Antibody variants against the putative HTH-type transcriptional regulator YtcD

The starting design is an antibody Fv that sits on a largely helical surface of YtcD, mainly through its heavy-chain loops.

Target sequence: MAHRRHDPNVCGVTAAIAVIEGKWKTTLLWLLESGPHRPAELRRKAPGLTEKVLTQALREMEADGLVDRRVYDVLPLKTEYALTAFGRELAEALSPLSDWGHRRLDRLAGPEAAVRTAS

Starting design: VH: QVQLVESGGGVVQPGRSLRLSCAASGLTFSYYAMHWVRQTPDRGLEWVAIITGIGMVTFYADSVKGRFTISRDNYKNTLYLQMNSLRAEDTAVYFCARGSYRGLFPGSLDYWGQGTLVTVSS VL: DIQMTQSPSTLSASVGDRVTITCRASQSILSRLAWYQQKPGKAPKLLIYKASNLQTGVPSRFSGSGSGTEFTLTISGLQPDDFVTYYCLQGLGASTFGQGTKVEIK

Modelled complex:
Amino acid sequence: MAHRRHDPNVCGVTAAIAVIEGKWKTTLLWLLESGPHRPAELRRKAPGLTEKVLTQALREMEADGLVDRRVYDVLPLKTEYALTAFGRELAEALSPLSDWGHRRLDRLAGPEAAVRTAS
Amino acid sequence: QVQLVESGGGVVQPGRSLRLSCAASGLTFSYYAMHWVRQTPDRGLEWVAIITGIGMVTFYADSVKGRFTISRDNYKNTLYLQMNSLRAEDTAVYFCARGSYRGLFPGSLDYWGQGTLVTVSS
Amino acid sequence: DIQMTQSPSTLSASVGDRVTITCRASQSILSRLAWYQQKPGKAPKLLIYKASNLQTGVPSRFSGSGSGTEFTLTISGLQPDDFVTYYCLQGLGASTFGQGTKVEIK
Repeated sequence: MAHRRHDPNVCGVTAAIAVIEGKWKTTLLWLLESGPHRPAELRRKAPGLTEKVLTQALREMEADGLVDRRVYDVLPLKTEYALTAFGRELAEALSPLSDWGHRRLDRLAGPEAAVRTAS
Repeated sequence: QVQLVESGGGVVQPGRSLRLSCAASGLTFSYYAMHWVRQTPDRGLEWVAIITGIGMVTFYADSVKGRFTISRDNYKNTLYLQMNSLRAEDTAVYFCARGSYRGLFPGSLDYWGQGTLVTVSS
Repeated sequence: DIQMTQSPSTLSASVGDRVTITCRASQSILSRLAWYQQKPGKAPKLLIYKASNLQTGVPSRFSGSGSGTEFTLTISGLQPDDFVTYYCLQGLGASTFGQGTKVEIK
């Protein structure tokens, strides 16, 4: 969580990776790309995501400037999370990296994987 | 080469259940999101559901939410659609399709099966 | 769910014509749109992904454009095999197909 603010060797890639660390943050970015979500909606779309884990991840993402917590003055009280403009920039910046990652996964599943399963 | 083969279609009465299967080969199944899409002559294509590679996320169309469940068995390389409380309007050819790696959302359907017919009638 | 309105429903054209098919989304879907071709009795085939990117193996006479709420598929120089049905699909959240456009020979 706490970054070394004065480390002269922190590169931009390292800084970006730090804000998406963990099992769920890239998934939450993906879910929130389609618009604001209530916490219950996020959990319904991600069955293995517990309330405790979701609350912590959203808190960290809010602290990192990736999401906003929106509270509506209605009864019952309605709370949603939405990507900030900065969060959308990160999601878009991750798109080519995701494409590269999938190409790497395809290489692991190609002829080499077939040989392993045939032995 | 990627192959997707649907099975489990048939004729059932309204209110009954049916489970569709999609056998996948020629890919590392767990790396890809999978979708169900259905089609009728009068309504065209209708997207039904998505499940991510290891099943962490699912979405459903409003028309099937609460009645259909998408699931996968990554050891058997098989995608499933459990269809409960079937209605006449669920009559369609059901396709499975692979979600391609296009950015963060795997919503480009680059490989499709040939479909299995489900008929819901009295 | 996001509604997709595809037009026209049917389009009559001749071999060699340039045609344009339009999809409109009920809210912004950014560039999360794909175009599919479907021949009778066959599964759909992906033509265009992310609004404007040509899928591998698809002829260059197909092109896509648009972002936000309005998208077009253009076919420049129709060929005999192109007189089939086309669908758009939005991929933001729960996906939605357009109603389809049947391209018929005049």

Binder residues are prefixed H: (heavy) or L: (light) and numbered sequentially along each chain; target residues have no prefix. All structures and outcomes here come from computer prediction, not from an assay.

H:Thr52, H:Val57, H:Leu104 and H:Pro106 gather around the target's Trp30, while H:Thr58 makes a backbone-to-backbone hydrogen bond with Lys45. L:Arg32 and L:Lys50 form salt bridges with Glu33 and Asp99, respectively. Each variant is built on and compared with the template, the best design so far.

Problem: Is the H:p.Met56Asn variant predicted to bind YtcD more tightly than the template?

Solution: No; predicted binding is weaker. In CDR-H2, H:Met56 lies against Lys23 and Trp24. The shorter, polar asparagine may give up that packing, but the variant cannot be placed reliably on the target.

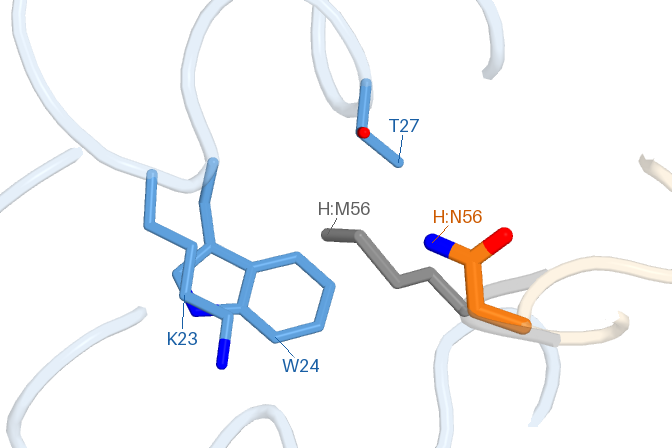
H:p.Met56Asn, with the old side chain gray, the new one orange, and target residues Lys23, Trp24 and Thr27 blue. These views use one predicted model apiece and draw its polar contacts as dashes; some don't hold up in repeat predictions, and the text doesn't count them.

Problem: After H:p.Tyr31Met and H:p.Phe105Met together, does predicted binding go down?

Solution: Yes, it goes down. In the template, H:Tyr31 of CDR-H1 rests on Leu105, and H:Phe105 of CDR-H3 grazes Trp30. Losing either ring could matter, but the variant has no dependable pose and neither change can be singled out.

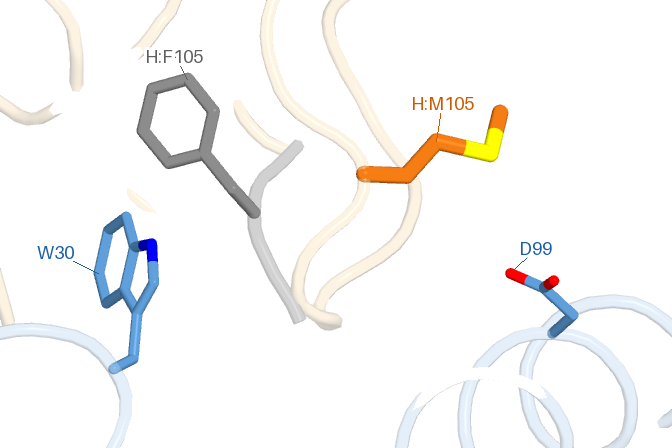
H:p.Phe105Met laid onto the earlier pose, with Trp30 and Asp99.

Problem: Does H:p.Gly55Gln tighten modelled binding?

Solution: Yes, by a large margin, and this becomes the template. The glycine in CDR-H2 only brushes Pro47. Glutamine lies against Trp24 and hydrogen-bonds to Thr27 and the Lys23 backbone, so its reach and amide tip probably explain the gain. H:Val57 also picks up Leu31, and H:Tyr101 gains a backbone hydrogen bond to His102.

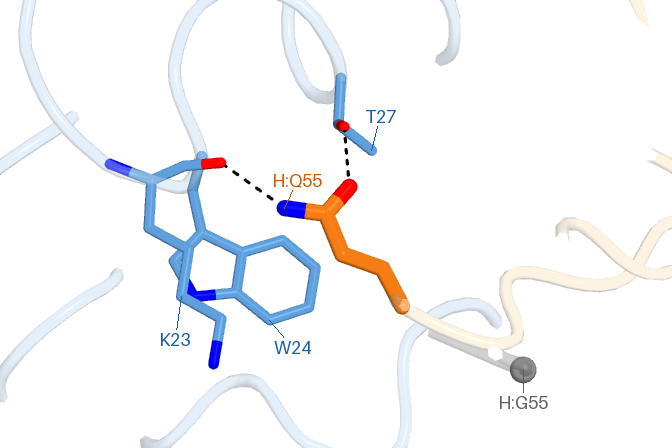
H:p.Gly55Gln with Lys23, Trp24 and Thr27, the old binder laid onto the new pose.

Problem: Is H:p.Thr58Leu expected to be affinity-enhancing, affinity-reducing or neutral?

Solution: Affinity-enhancing in the prediction, and it is carried forward. This CDR-H2 position keeps its backbone bond with Lys45 and now also contacts Pro47, whose nonpolar ring plausibly suits leucine. H:Gln55 gains packing against Lys23, while H:Val57 loses Leu31 and Ala46.

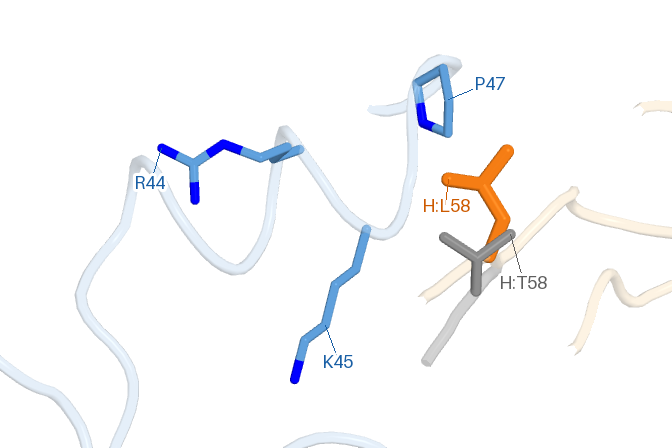
H:p.Thr58Leu with Arg44, Lys45 and Pro47.

Problem: Is the H:p.Leu104Phe variant predicted to bind more tightly than the template?

Solution: No; predicted binding is weaker. The CDR-H3 leucine contacts Ala91 and Leu94, and phenylalanine adds Thr26, Leu29, Trp30 and Ser98. However, H:Gly103 loses its backbone hydrogen bond to Ser98 as H:Tyr101 gains one. The bulkier ring may unsettle the loop despite touching more of the target.

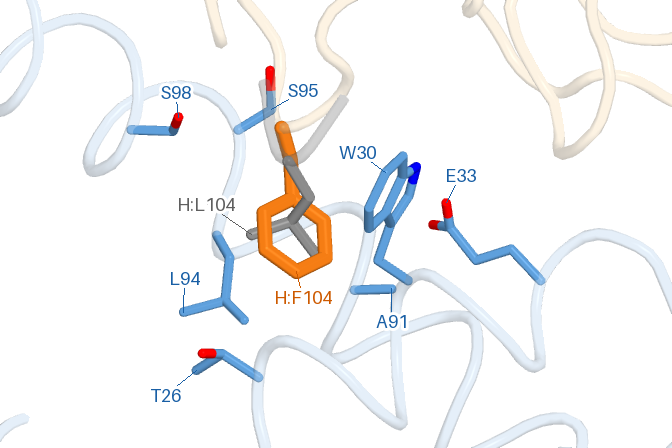
H:p.Leu104Phe with Thr26, Trp30, Ala91, Leu94 and Ser98.

Problem: With H:p.Met56Asn made on the present template, does predicted binding go down?

Solution: Yes, it goes down. Methionine now only skims Trp24, Lys45, Ala46 and Pro47. Asparagine keeps faint contact with Lys45 and Pro47, and H:Val57 regains Leu31. Such small differences do not clearly explain the loss.

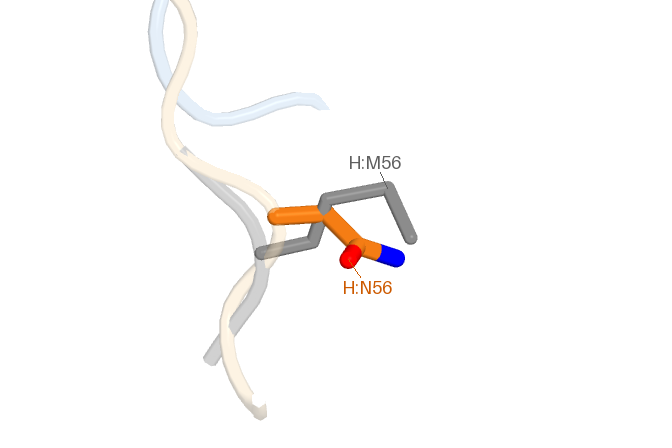
H:p.Met56Asn, with no target residue close enough to draw.

Problem: Does L:p.Gly91Tyr tighten modelled binding?

Solution: No, it stays about level, and the template stands. Neither glycine nor tyrosine at this CDR-L3 position makes lasting contact with the target.

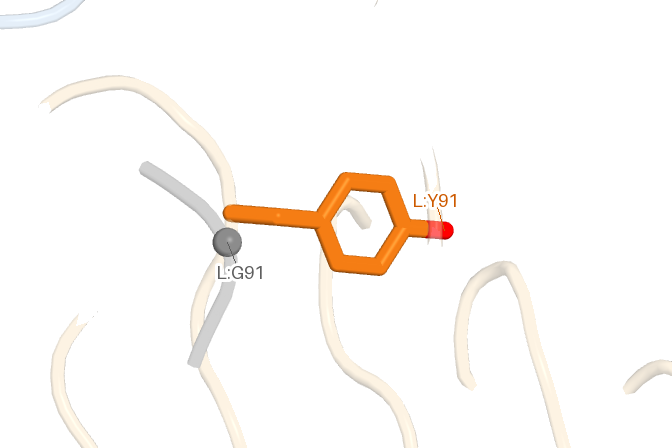
L:p.Gly91Tyr, with no target residue close enough to draw.

Problem: Is H:p.Gly107Asn expected to be affinity-enhancing, affinity-reducing or neutral?

Solution: Neutral in the prediction, so it is not adopted. This CDR-H3 position has no stable target contact before or after, although nearby H:Phe105 now meets Glu33.

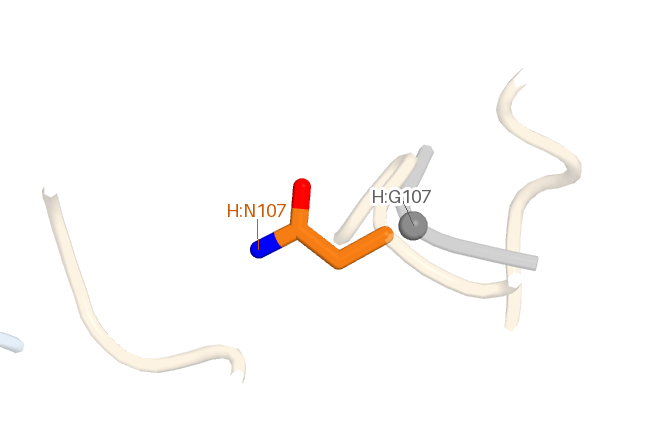
H:p.Gly107Asn, with no target residue near enough to show.

Problem: Is the variant with H:p.Met56Asn and L:p.Gly91Tyr predicted to bind more tightly than the template?

Solution: No, predicted binding is essentially unchanged, and the template stays. H:Asn56 again retains only light contact with Lys45 and Pro47, L:Tyr91 has no steady partner, and H:Gln55 loses its packing against Lys23. The contacts do not explain why the pair escapes the cost of H:Asn56 alone.

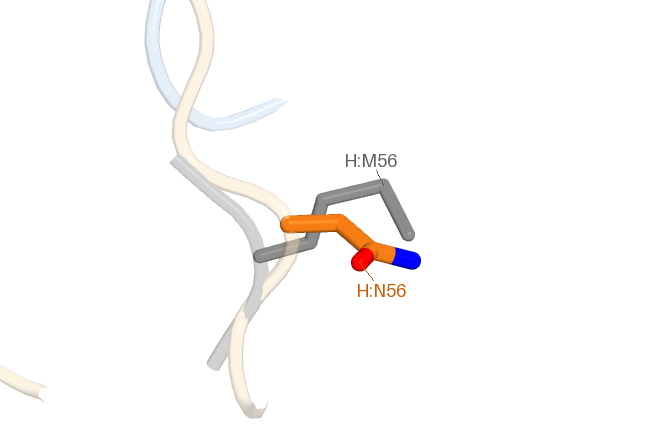
H:p.Met56Asn in the paired variant, with no target residue near enough to show.

Problem: After H:p.Gly107Asn and L:p.Gly91Tyr together, does predicted binding go down?

Solution: No, it goes up instead, and both changes enter the template. Neither glycine engages the target steadily; afterwards H:Asn107 grazes Trp30, while L:Tyr91 still has no lasting contact. H:Val57 gains Leu31, H:Phe105 gains Glu33, and the L:Lys50 salt bridge moves from Asp99 to Glu92. Since each change is neutral alone, they may act jointly on the shape of the loops.

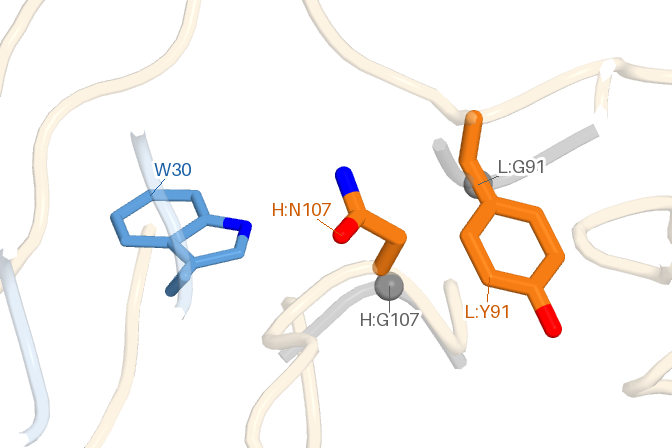
H:p.Gly107Asn and L:p.Gly91Tyr with Trp30.

Problem: Do H:p.Gln55Gly and H:p.Leu104Phe together tighten modelled binding?

Solution: No, they weaken it. H:Gly55 gives up Lys23 and Trp24, which H:Met56 takes over, and H:Phe104 trades Leu29 and Ala91 for Trp30. H:Val57 loses Leu31 and Lys45, and L:Arg32 loses a salt bridge to Glu92. The earlier single changes suggest that both contribute, in unknown shares.

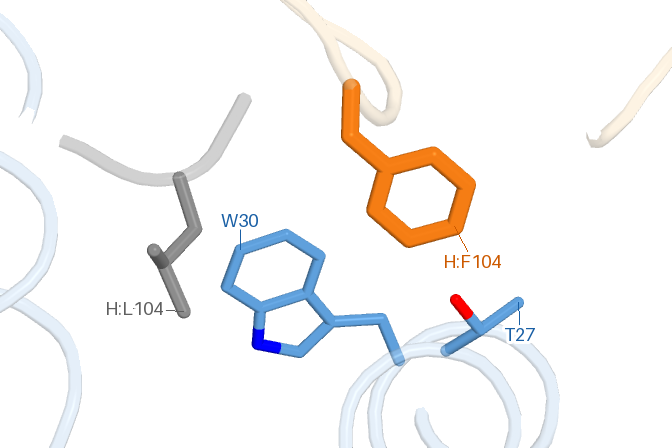
H:p.Leu104Phe with Thr27 and Trp30, the old binder laid onto the new pose.

Problem: Is H:p.Val57Leu expected to be affinity-enhancing, affinity-reducing or neutral?

Solution: Strongly affinity-reducing in the prediction. The CDR-H2 valine fits against Trp30, Leu31 and Lys45; leucine keeps Trp30 but otherwise meets Trp24, Thr27 and Ala46. H:Phe59 picks up Leu31, yet H:Ile50 loses Trp30 and H:Gln55 loses Lys23. Even a little extra length seems to disturb the neighbouring packing.

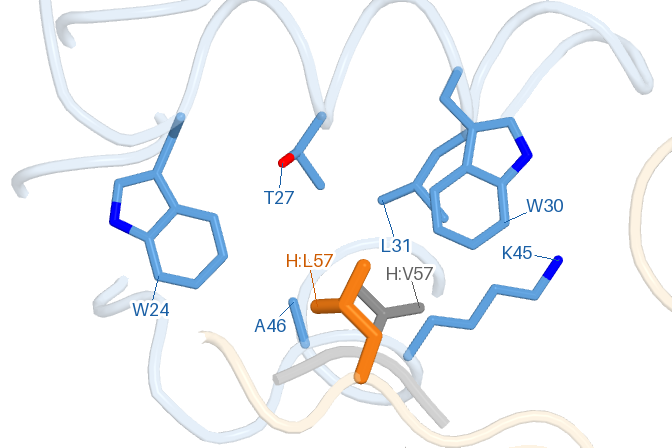
H:p.Val57Leu with Trp24, Thr27, Trp30, Leu31, Lys45 and Ala46.

Problem: Is the H:p.Gly103Pro variant predicted to bind more tightly than the template?

Solution: No; predicted binding is weaker. This CDR-H3 glycine hydrogen-bonds through its backbone to Ser98 and Asp99, whereas proline merely brushes Thr27 and Trp30. L:Lys50 gains a hydrogen bond to Ser95, but H:Val57 loses Leu31, H:Leu104 loses Ala91 and L:Arg32 loses Glu92. The loop probably needs glycine's small size or backbone freedom.

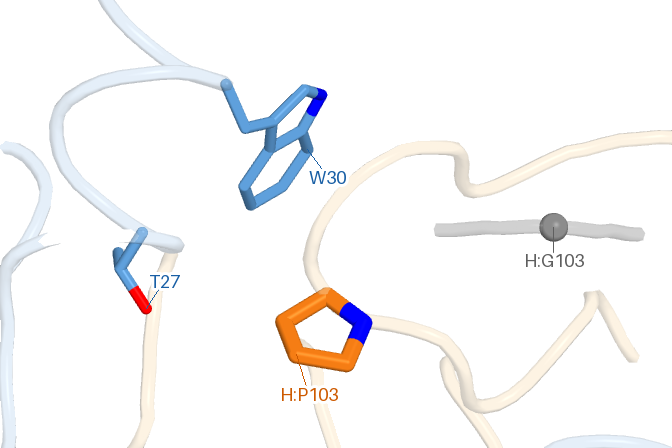
H:p.Gly103Pro with Thr27 and Trp30, the old binder laid onto the new pose.

Problem: After H:p.Gly103Ile, does predicted binding go down?

Solution: Yes, it goes down. Contact with Trp30 replaces the bonds to Ser98 and Asp99, and the binder shifts. H:Leu104 trades Ala91 for Thr26, H:Phe105 trades Trp30 for Leu94, and H:Val57 loses Leu31. Unlike proline, isoleucine retains a backbone NH, so bulk or restricted geometry is the likelier shared problem.

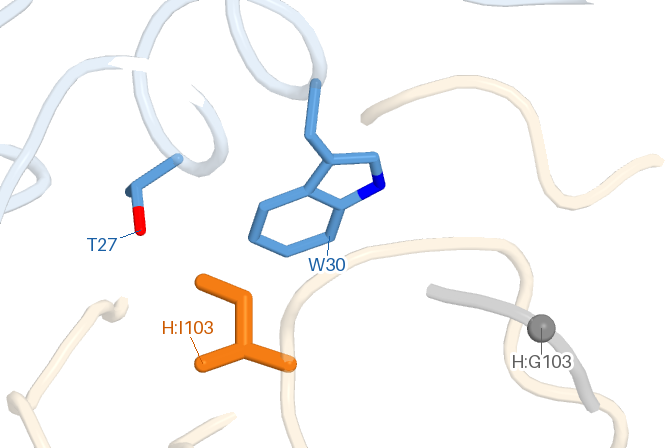
H:p.Gly103Ile with Thr27 and Trp30, the old binder laid onto the new pose.

Problem: Do H:p.Ile50Tyr and L:p.Arg32Asn together tighten modelled binding?

Solution: No, they weaken it greatly. In CDR-H2, H:Tyr50 contacts Trp30 as isoleucine does, but in CDR-L1 the short, uncharged L:Asn32 loses arginine's salt bridges to Glu33 and Glu92. H:Gln55 also loses Lys23, while H:Phe59 gains Leu31. Lost charge pairing is a plausible cause, though it cannot be separated from the tyrosine's added bulk.

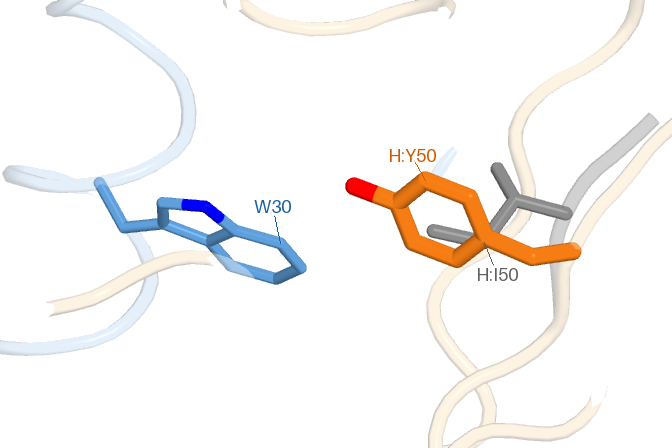
H:p.Ile50Tyr with Trp30.

Problem: Is H:p.Leu58Phe expected to be affinity-enhancing, affinity-reducing or neutral?

Solution: Neutral in the prediction, so leucine stays. Both residues keep the backbone bond with Lys45 and rest on Pro47, although H:Gln55 loses Lys23 in the variant. Either hydrophobic side chain appears adequate here.

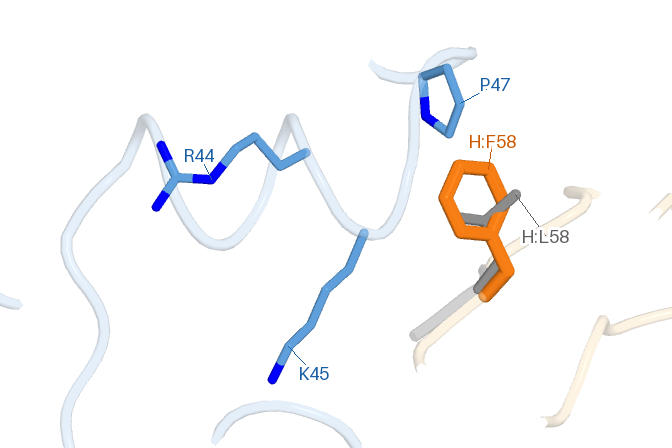
H:p.Leu58Phe with Arg44, Lys45 and Pro47.

The best design overall carries H:p.Gly55Gln, H:p.Thr58Leu, H:p.Gly107Asn and L:p.Gly91Tyr. It is predicted to bind far better than the start, with a confidently modelled interface.

Final design: VH: QVQLVESGGGVVQPGRSLRLSCAASGLTFSYYAMHWVRQTPDRGLEWVAIITGIQMVLFYADSVKGRFTISRDNYKNTLYLQMNSLRAEDTAVYFCARGSYRGLFPNSLDYWGQGTLVTVSS VL: DIQMTQSPSTLSASVGDRVTITCRASQSILSRLAWYQQKPGKAPKLLIYKASNLQTGVPSRFSGSGSGTEFTLTISGLQPDDFVTYYCLQYLGASTFGQGTKVEIK

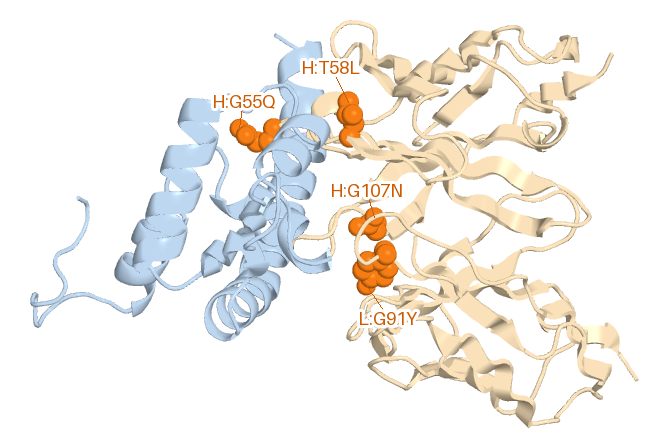
The whole final complex, with the target pale blue, the binder pale orange and the side chains that differ from the start as orange spheres.

Against YtcD, the predictions favor a hydrophobic cluster around Trp30, supplied by H:Ile50, H:Thr52, H:Val57, H:Phe59, H:Phe105 and H:Pro106. They favor a long polar glutamine at H:55 beside Lys23 and Trp24, a compact valine at H:57, and leucine or phenylalanine at H:58 over Pro47, its backbone bonded to Lys45. Glycine at H:103 brings the backbone to Ser98 and Asp99, and positive side chains at L:32 and L:50 meet the acidic patch of Glu33 and Glu92. H:Asn107 and L:Tyr91 help as a pair, apparently indirectly.

The predictions argue against enlarging H:Val57, H:Gly103 or H:Leu104, even when that offers new contacts, and against asparagine alone in place of H:Met56. They also disfavor methionines at both H:31 and H:105, and H:Tyr50 combined with L:Asn32.